# Reviewing a minibinder against a DUF5110 domain-containing protein

The target was a DUF5110 domain-containing protein from Bacteroidota, possibly a single domain of it. Its binding site consisted mostly of β-strands and their adjoining loops, with several aromatic side chains available for packing.

Target sequence: MNEISLYAFPDKKESSFDFYEDDGTSLEYRKGSYSVSHITLKAIDDESILEIGGANGEFKGKIANRQWNIIMHVENKPVSVRCNEKLIPDEKYFWDESRKELTISGIIAPAIVKVKR

Starting binder, 77 residues: MTPLERAVAAIRERAREHPELVTPAGDVIVPADLVEELIEALRSRPDRDESSRLVARRKGPVADGERRISLRSLAEQ

Backbone model:
């Protein structure tokens, strides 16, 4: 299973990073054979907003529909969760009160995930 | 030094000592237990700043000793 877990700790100041991937075995990345997905996270107003960009670039073995598993640390059970403007039903995400963690599985980039508090 | 500061310092030292483990995007290949330490430190950190933090971890069917982590998401303000 080729799933990526993304641990998100939202706060007022936005952060971003480029998620890099290559074939993991050759030196073809030195010739541009890799992908980069740009990811940003911020909390603004009553929402935490996570953006996962599409994987830009090609390499041997790249997964076309990679699934992202989002583990977001938030203070309270979310009021709602949206992905690309669509409401994610409550049974499709998991809230762990003891760890203060929200888990959203099966997200396909590009995705804008909004968690309303 | 806080647990988060220790974890970040360990990652930066690894990048300095082993430049071959730094990807073109600036990620550092680190042992899996260092990634777990970082995630736990982020879960338990005091609220001392207002920066969002992101850590990406690849799940695999076979445990290996190394994962990739981006220092940019840890250091950006």
């Amino acid at each position: 299973m080729n799933e990526i877990s993304l641990y998100a700790f939202p706060d007022k100041k936005e952060s971003s990073f480029d998620f890099y991937e290559d074939d993991g075995t050759s030196l073809e990345y030195r010739k541009g054979s890799y992908s980069v997905s740009h990811i940003t996270l911020k909390a603004i107003d009553d929402e935490s907003i996570l953006e996962i960009g599409g994987a830009n670039g090609e390499f041997k073995g790249k997964i076309a529909n990679r699934q992202w598993n989002i583990i977001m640390h938030v203070e309270n059970k979310p009021v709602s969760v949206r992905c690309n403007e669509k409401l994610i039903p409550d049974e499709k995400y998991f809230w762990d009160e003891s760890r203060k963690e929200l888990t959203i599985s099966g997200i396909i980039a590009p995705a804008i995930v909004k968690v309303k508090r | 030094m806080t647990p988060l500061e220790r974890a970040v310092a360990a990652i930066r030292e690894r990048a300095r000592e082993h430049p071959e483990l730094v990807t073109p995007a600036g990620d550092v290949i680190v042992p899996a237990d260092l990634v777990e330490e970082l995630i736990e430190a982020l879960r338990s950190r005091p609220d001392r700043d207002e920066s969002s933090r992101l850590v990406a971890r690849r799940k695999g069917p076979v445990a290996d000793g190394e994962r990739r982590i981006s220092l940019r998401s840890l250091a950006e303000q």

All structures and effects described here came from computational prediction and assessment of the interface, not from measurement.

At the start, the binder's second strand paired with a target strand: binder Arg53, Val55 and Arg57 made backbone hydrogen bonds to target Phe9, Tyr7 and Ser5. Between them, binder Leu54 and Ala56 faced a hydrophobic patch around target Phe17. Each mutant was made from the running best binder and compared with it.

## The paired strand and a flanking loop

Arginine 58 to serine was the first mutation, and predicted binding held. The arginine had formed a salt bridge with target Glu21 while lying near the positive target Arg66; serine only grazed target Ile4. Losing an attraction and a repulsion together may have evened out. The mutation was not kept.

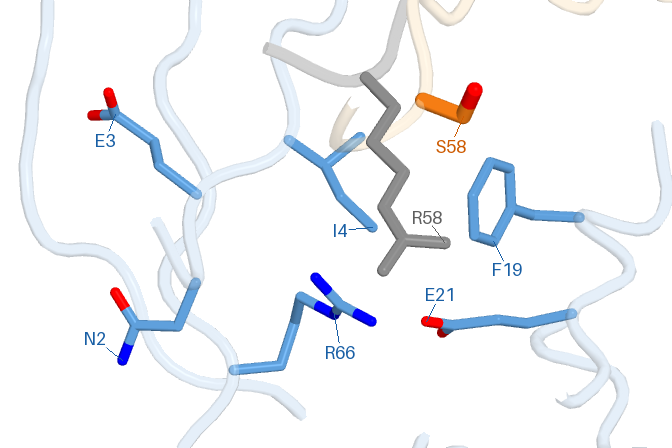
Arginine 58 to serine near target Ile4, Glu21 and Arg66, with the old side chain gray, the new one orange and target residues blue. Throughout, dashed lines are the polar contacts of just the one model drawn; a bond that most other predictions lack is treated as absent in the text.

For the alanine 25 to leucine mutant, predicted affinity held steady. The larger loop residue still packed against target Tyr20 and also reached target Val36, while binder Arg72 lost its salt bridge to target Asp18. The extra hydrophobic contact brought no net gain, and alanine stayed.

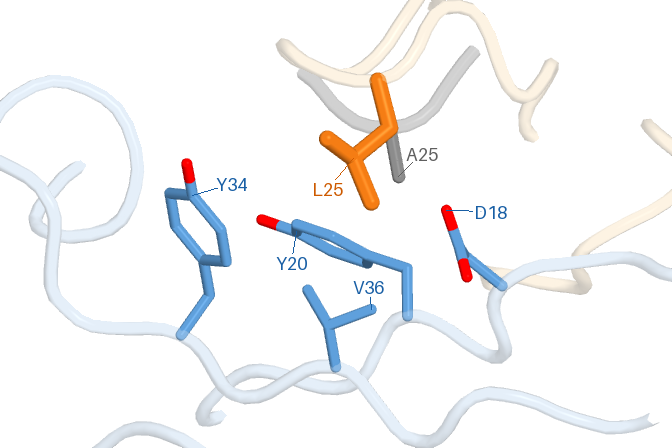
Alanine 25 to leucine, with target Asp18, Tyr20, Tyr34 and Val36.

Arginine 57 to histidine with glutamate 76 to aspartate was judged inconsequential in the model and was not kept. Histidine preserved the backbone pairing and lay against target Ser5 as well as Tyr7, while binder position 76 remained peripheral. Elsewhere, some packing against target Tyr20 and Phe9 lapsed.

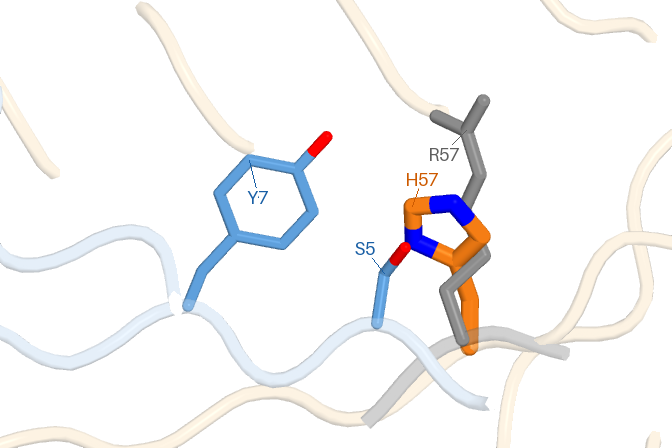
Arginine 57 to histidine beside target Ser5 and Tyr7.

## The strand's ends and the second helix

When it came to serine 52 to tryptophan, predicted binding got worse, and the mutant was dropped. Serine had nestled against target Pro10 and Leu41, hydrogen bonding to the backbone of target Asp11, Lys13 and Leu41. The mutant could not be placed reliably, but a bulky ring probably could neither fit this niche nor replace those bonds.

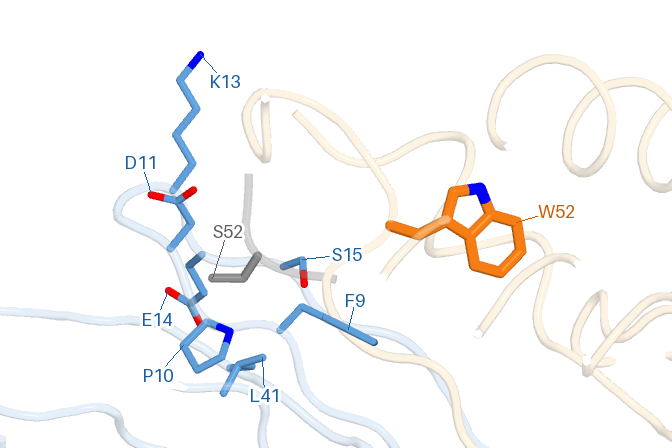
Serine 52 to tryptophan, laid onto the earlier design's pose, among target Pro10, Asp11, Lys13 and Leu41.

Carrying leucine 42 to phenylalanine and aspartate 49 to tyrosine, the modelled complex appeared less stable than the running best. The leucine, on the binder's second helix, had rested against target Phe9, and the aspartate had only brushed target Asp11. Crowding was possible, but without a dependable pose neither mutation could be blamed. Both were discarded.

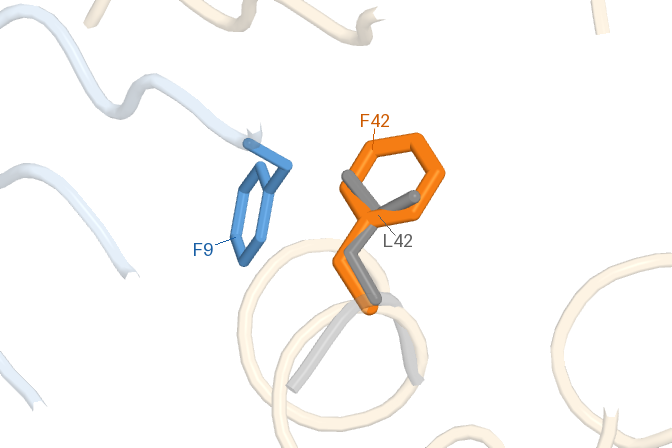
Leucine 42 to phenylalanine beside target Phe9.

Next came arginine 53 to valine with arginine 58 to tyrosine: predicted binding held. Valine retained the backbone bonding and packing with target Phe9. Tyrosine replaced the salt bridge with hydrogen bonds to target Asn2 and Glu21 and leaned on target Phe19, while binder Arg68 lost its salt bridge to target Asp22. Neither mutated arginine seemed essential, though both stayed in the running best.

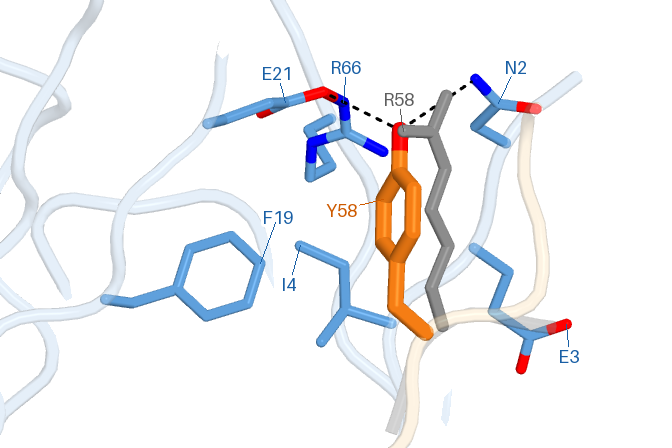
Arginine 58 to tyrosine, with target Asn2, Phe19, Glu21 and Arg66.

For the glutamate 50 to glycine mutant, predicted affinity improved, making it the running best. Glycine gave up packing and a salt bridge with target Lys12 but kept the backbone bonds to target Lys12 and Lys13. Binder Asp49 gained a backbone hydrogen bond to target Lys13, and binder Asp47 no longer sat close to target Asp11. Removing a negative charge may have helped this acidic loop settle beside the target's aspartate.

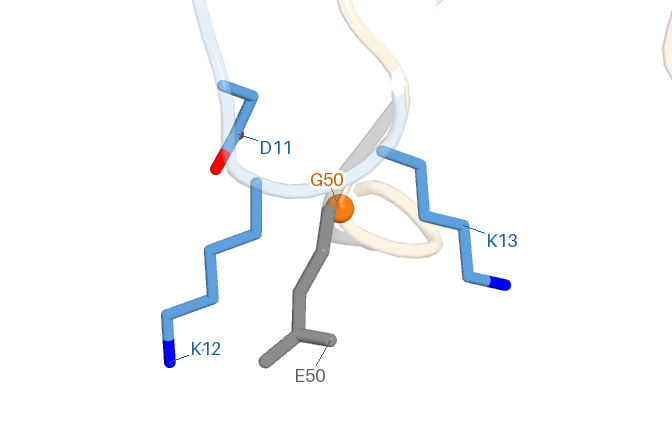
Glutamate 50 to glycine beside target Asp11, Lys12 and Lys13.

For arginine 48 to tryptophan with valine 55 to methionine, the computed verdict was severely detrimental, and the pair was dropped. The arginine had formed a salt bridge with target Asp11, and the valine had paired with the backbone of target Tyr7. No trustworthy pose emerged to distinguish a lost charge pair from a disturbed strand.

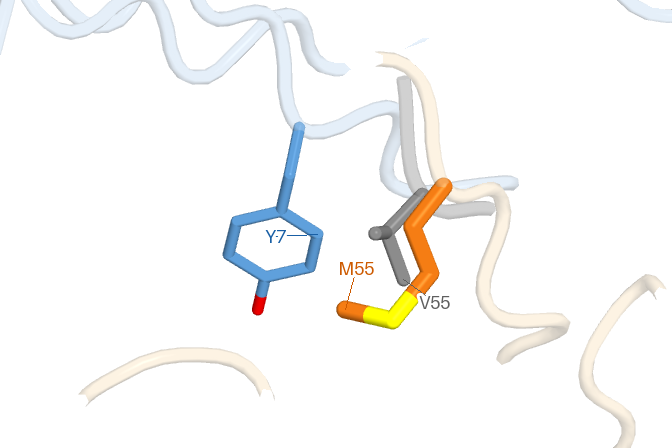
Valine 55 to methionine beside target Tyr7.

With alanine 25 to glycine and arginine 53 to tyrosine, predicted binding got better, and both were carried forward. Glycine largely withdrew from target Tyr20, while tyrosine kept the arginine's backbone bonding and packing with target Phe9. An aromatic neighbour might suit that phenylalanine, but binder Arg43 and Ser52 lost interactions, and the contacts did not explain the gain.

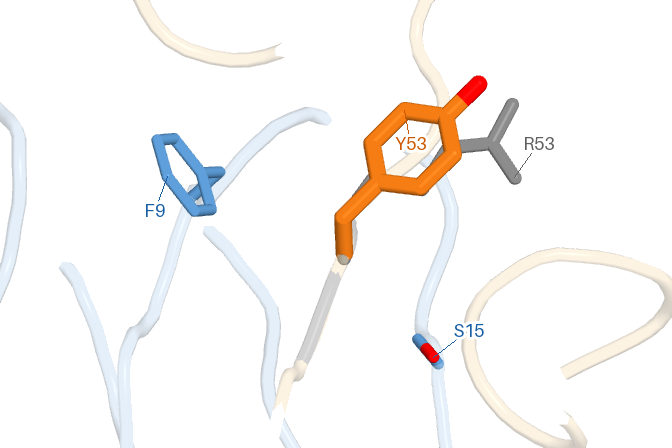
Arginine 53 to tyrosine, with target Phe9 and Ser15.

## Along the target's N-terminal strand

Carrying arginine 57 to glutamate and lysine 59 to arginine, the modelled complex appeared far more stable, and this mutant became the running best. Glutamate kept the backbone bond to target Ser5 and exchanged packing against target Tyr7 for a hydrogen bond. That tyrosine also gained packing from binder Val55 and a hydrogen bond from binder Arg67. Where lysine had hardly reached target Glu3, the new arginine packed against it and paired with its backbone. The longer strand pairing and the network around target Tyr7 could both have contributed.

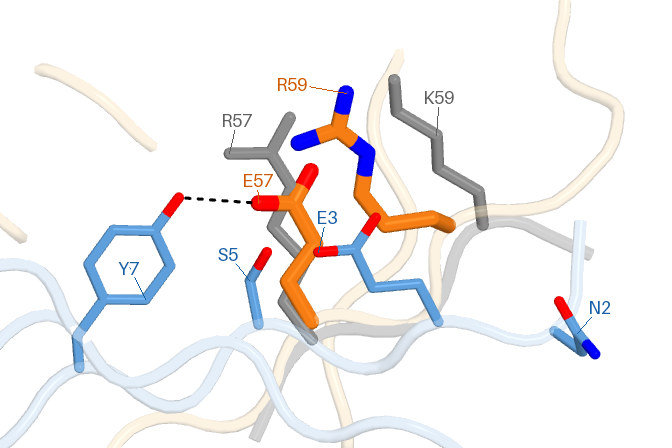
Arginine 57 to glutamate and lysine 59 to arginine, with target Glu3, Ser5 and Tyr7.

Glutamate 57 to arginine was then combined with arginine 72 to glutamine: predicted binding worsened sharply, and neither was kept. Binder Arg57 still hydrogen bonded to target Tyr7, but binder Val55 lost its packing there and binder Arg59 let go of target Glu3. Binder position 72 shifted from target Tyr20 to target Phe17 and Asp18. This suggested that the glutamate helped seat the strand, although its effect was not isolated.

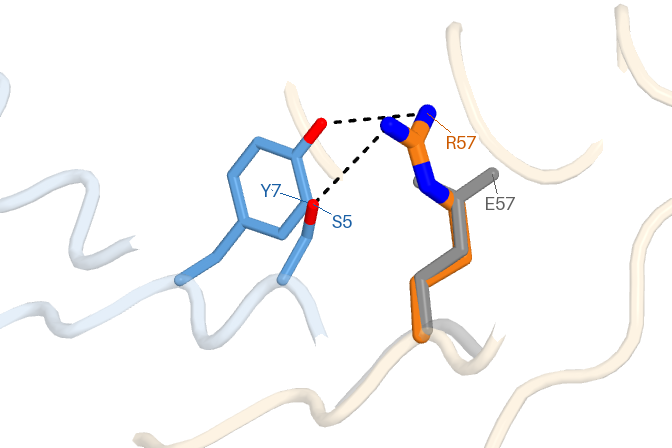
Glutamate 57 to arginine beside target Ser5 and Tyr7.

For leucine 54 to isoleucine with glycine 60 to asparagine, predicted affinity declined, and the running best stood. Isoleucine kept target Phe17 and Leu41 but traded target Leu6 and Ala8 for target Ser15, Ile39 and Thr40. Asparagine found no lasting partner where glycine had skimmed target Met1, and binder Arg59 again released target Glu3. Either altered branching in the hydrophobic patch or a less flexible loop could have been responsible.

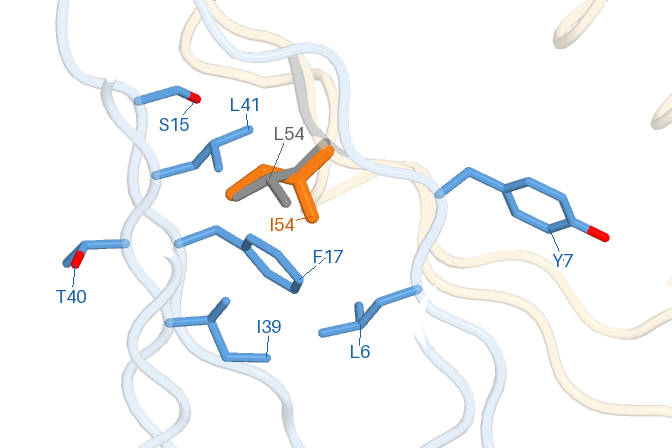
Leucine 54 to isoleucine among target Leu6, Phe17, Ile39 and Leu41.

Arginine 43 to histidine with glutamate 57 to glutamine was predicted to be strongly detrimental and was dropped. Histidine left target His73 and Arg99 for target Phe9 and Glu101, replacing a like-charge approach with a hydrogen bond. Glutamine lay against target Tyr7 without hydrogen bonding to it, and binder Val55, Arg58 and Arg59 each lost packing. The loosened strand again pointed to the glutamate, though the histidine could have shared the blame.

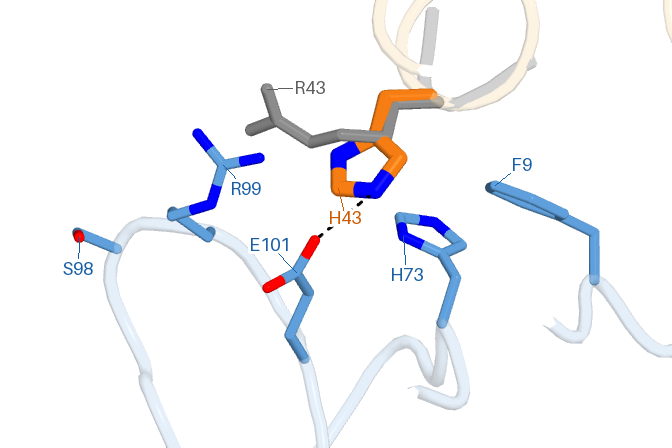
Arginine 43 to histidine, with target Phe9, His73, Arg99 and Glu101.

## The loops and helix bordering the strand

As for arginine 45 to glutamate with aspartate 47 to serine, predicted binding stayed where it was, and neither was adopted. Binder position 45 lost a glancing contact with target Phe9, and binder position 47 gained one with target Asp11. Both probably lay too far out to matter much.

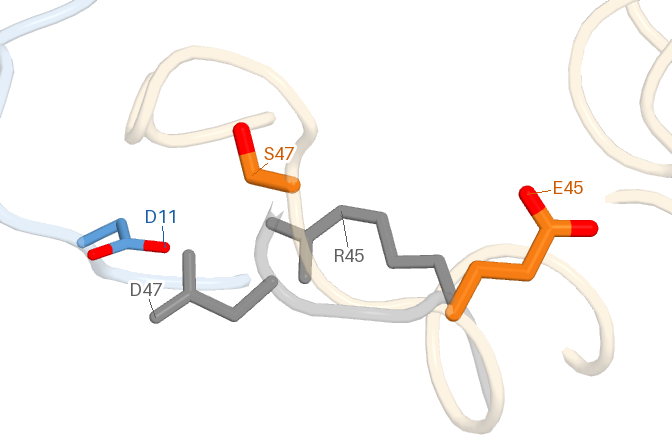
Aspartate 47 to serine and arginine 45 to glutamate, with target Asp11 and the old binder laid onto the new pose.

Carrying valine 55 to isoleucine and arginine 59 to leucine, the modelled complex appeared as stable as the running best, which was retained. The new residues kept the backbone bonds and packing with target Tyr7 and Glu3, respectively. A positive charge at binder position 59 therefore seemed unnecessary, despite its acidic partner.

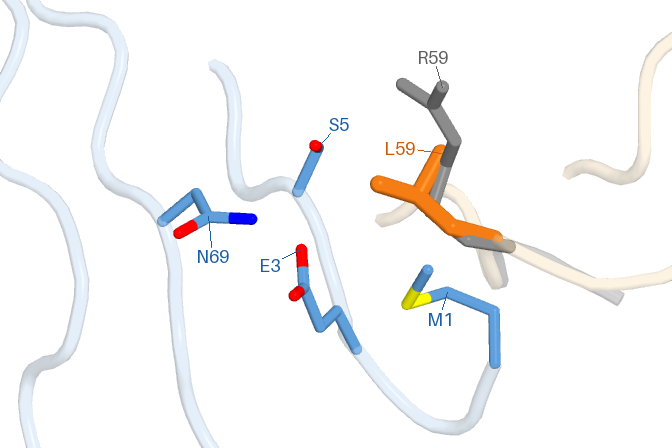
Arginine 59 to leucine, with target Met1, Glu3, Ser5 and Asn69.

Aspartate 47 to tyrosine came with glycine 50 to tyrosine: predicted binding held, and neither was kept. Binder position 47 still had no consistent partner, while binder Tyr50 preserved the backbone bonds to target Lys12 and Lys13 and rested against target Asp11. Tolerance of so large a residue suggested that the earlier gain here came from removing glutamate more than from glycine's small size.

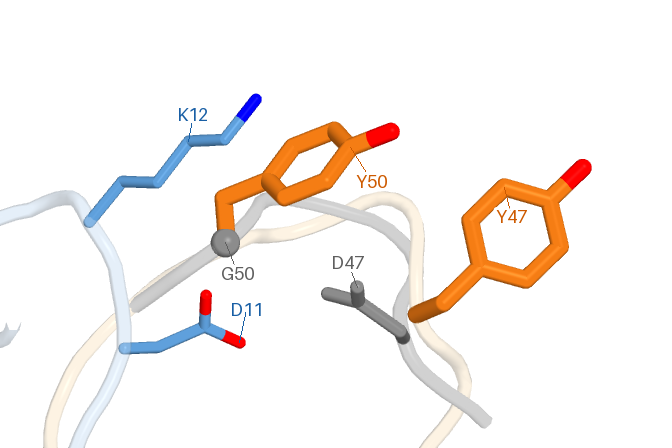
Glycine 50 to tyrosine and aspartate 47 to tyrosine, with target Asp11 and Lys12.

For glycine 25 to alanine with leucine 42 to proline, predicted affinity declined steeply, and the mutant was discarded. The contacts revealed little: alanine, like glycine, only skirted target Tyr20, and proline still met target Phe9. Since alanine had been tolerated earlier, the likelier cause was proline, which lacks the backbone amide hydrogen used in helical bonding.

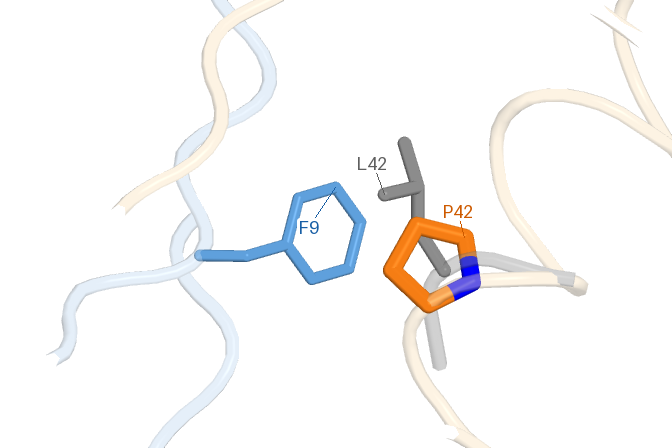
Leucine 42 to proline beside target Phe9.

## The whole interface

The best design combined alanine 25 to glycine, glutamate 50 to glycine, arginine 53 to tyrosine, arginine 57 to glutamate and lysine 59 to arginine. It was predicted to bind far better than the start, with a confidently modelled interface.

Final binder: MTPLERAVAAIRERAREHPELVTPGGDVIVPADLVEELIEALRSRPDRDGSSYLVAERRGPVADGERRISLRSLAEQ

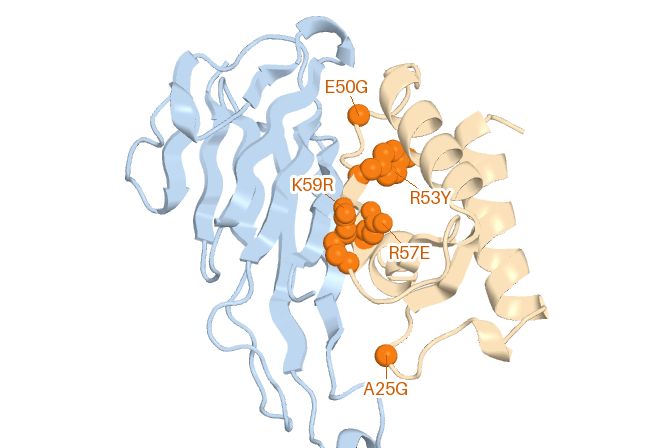
The final complex, with the target pale blue, the binder pale orange and side chains that differ from the start as orange spheres.

The predictions favored a binder whose backbone paired through positions 53, 55, 57 and 59 with target Phe9, Tyr7, Ser5 and Glu3. Along that binder stretch, they supported tyrosine at 53, valine or isoleucine at 55, glutamate at 57, and arginine or leucine at 59, although all of this evidence came from paired mutations. Binder Leu54 and Ala56 covered the hydrophobic patch around target Phe17, and binder Ile39 and Leu42 added helical packing against target Phe9. In the binder loop leading into the strand, the models preferred a small, hydrogen-bonding serine at 52 and an uncharged residue at 50.

They argued against tryptophan at binder position 52 and, less conclusively, against phenylalanine or proline at 42, isoleucine at 54, methionine at 55 and replacing the glutamate at 57. Overall, they favored a fully paired, closely packed strand over the preservation of individual salt bridges.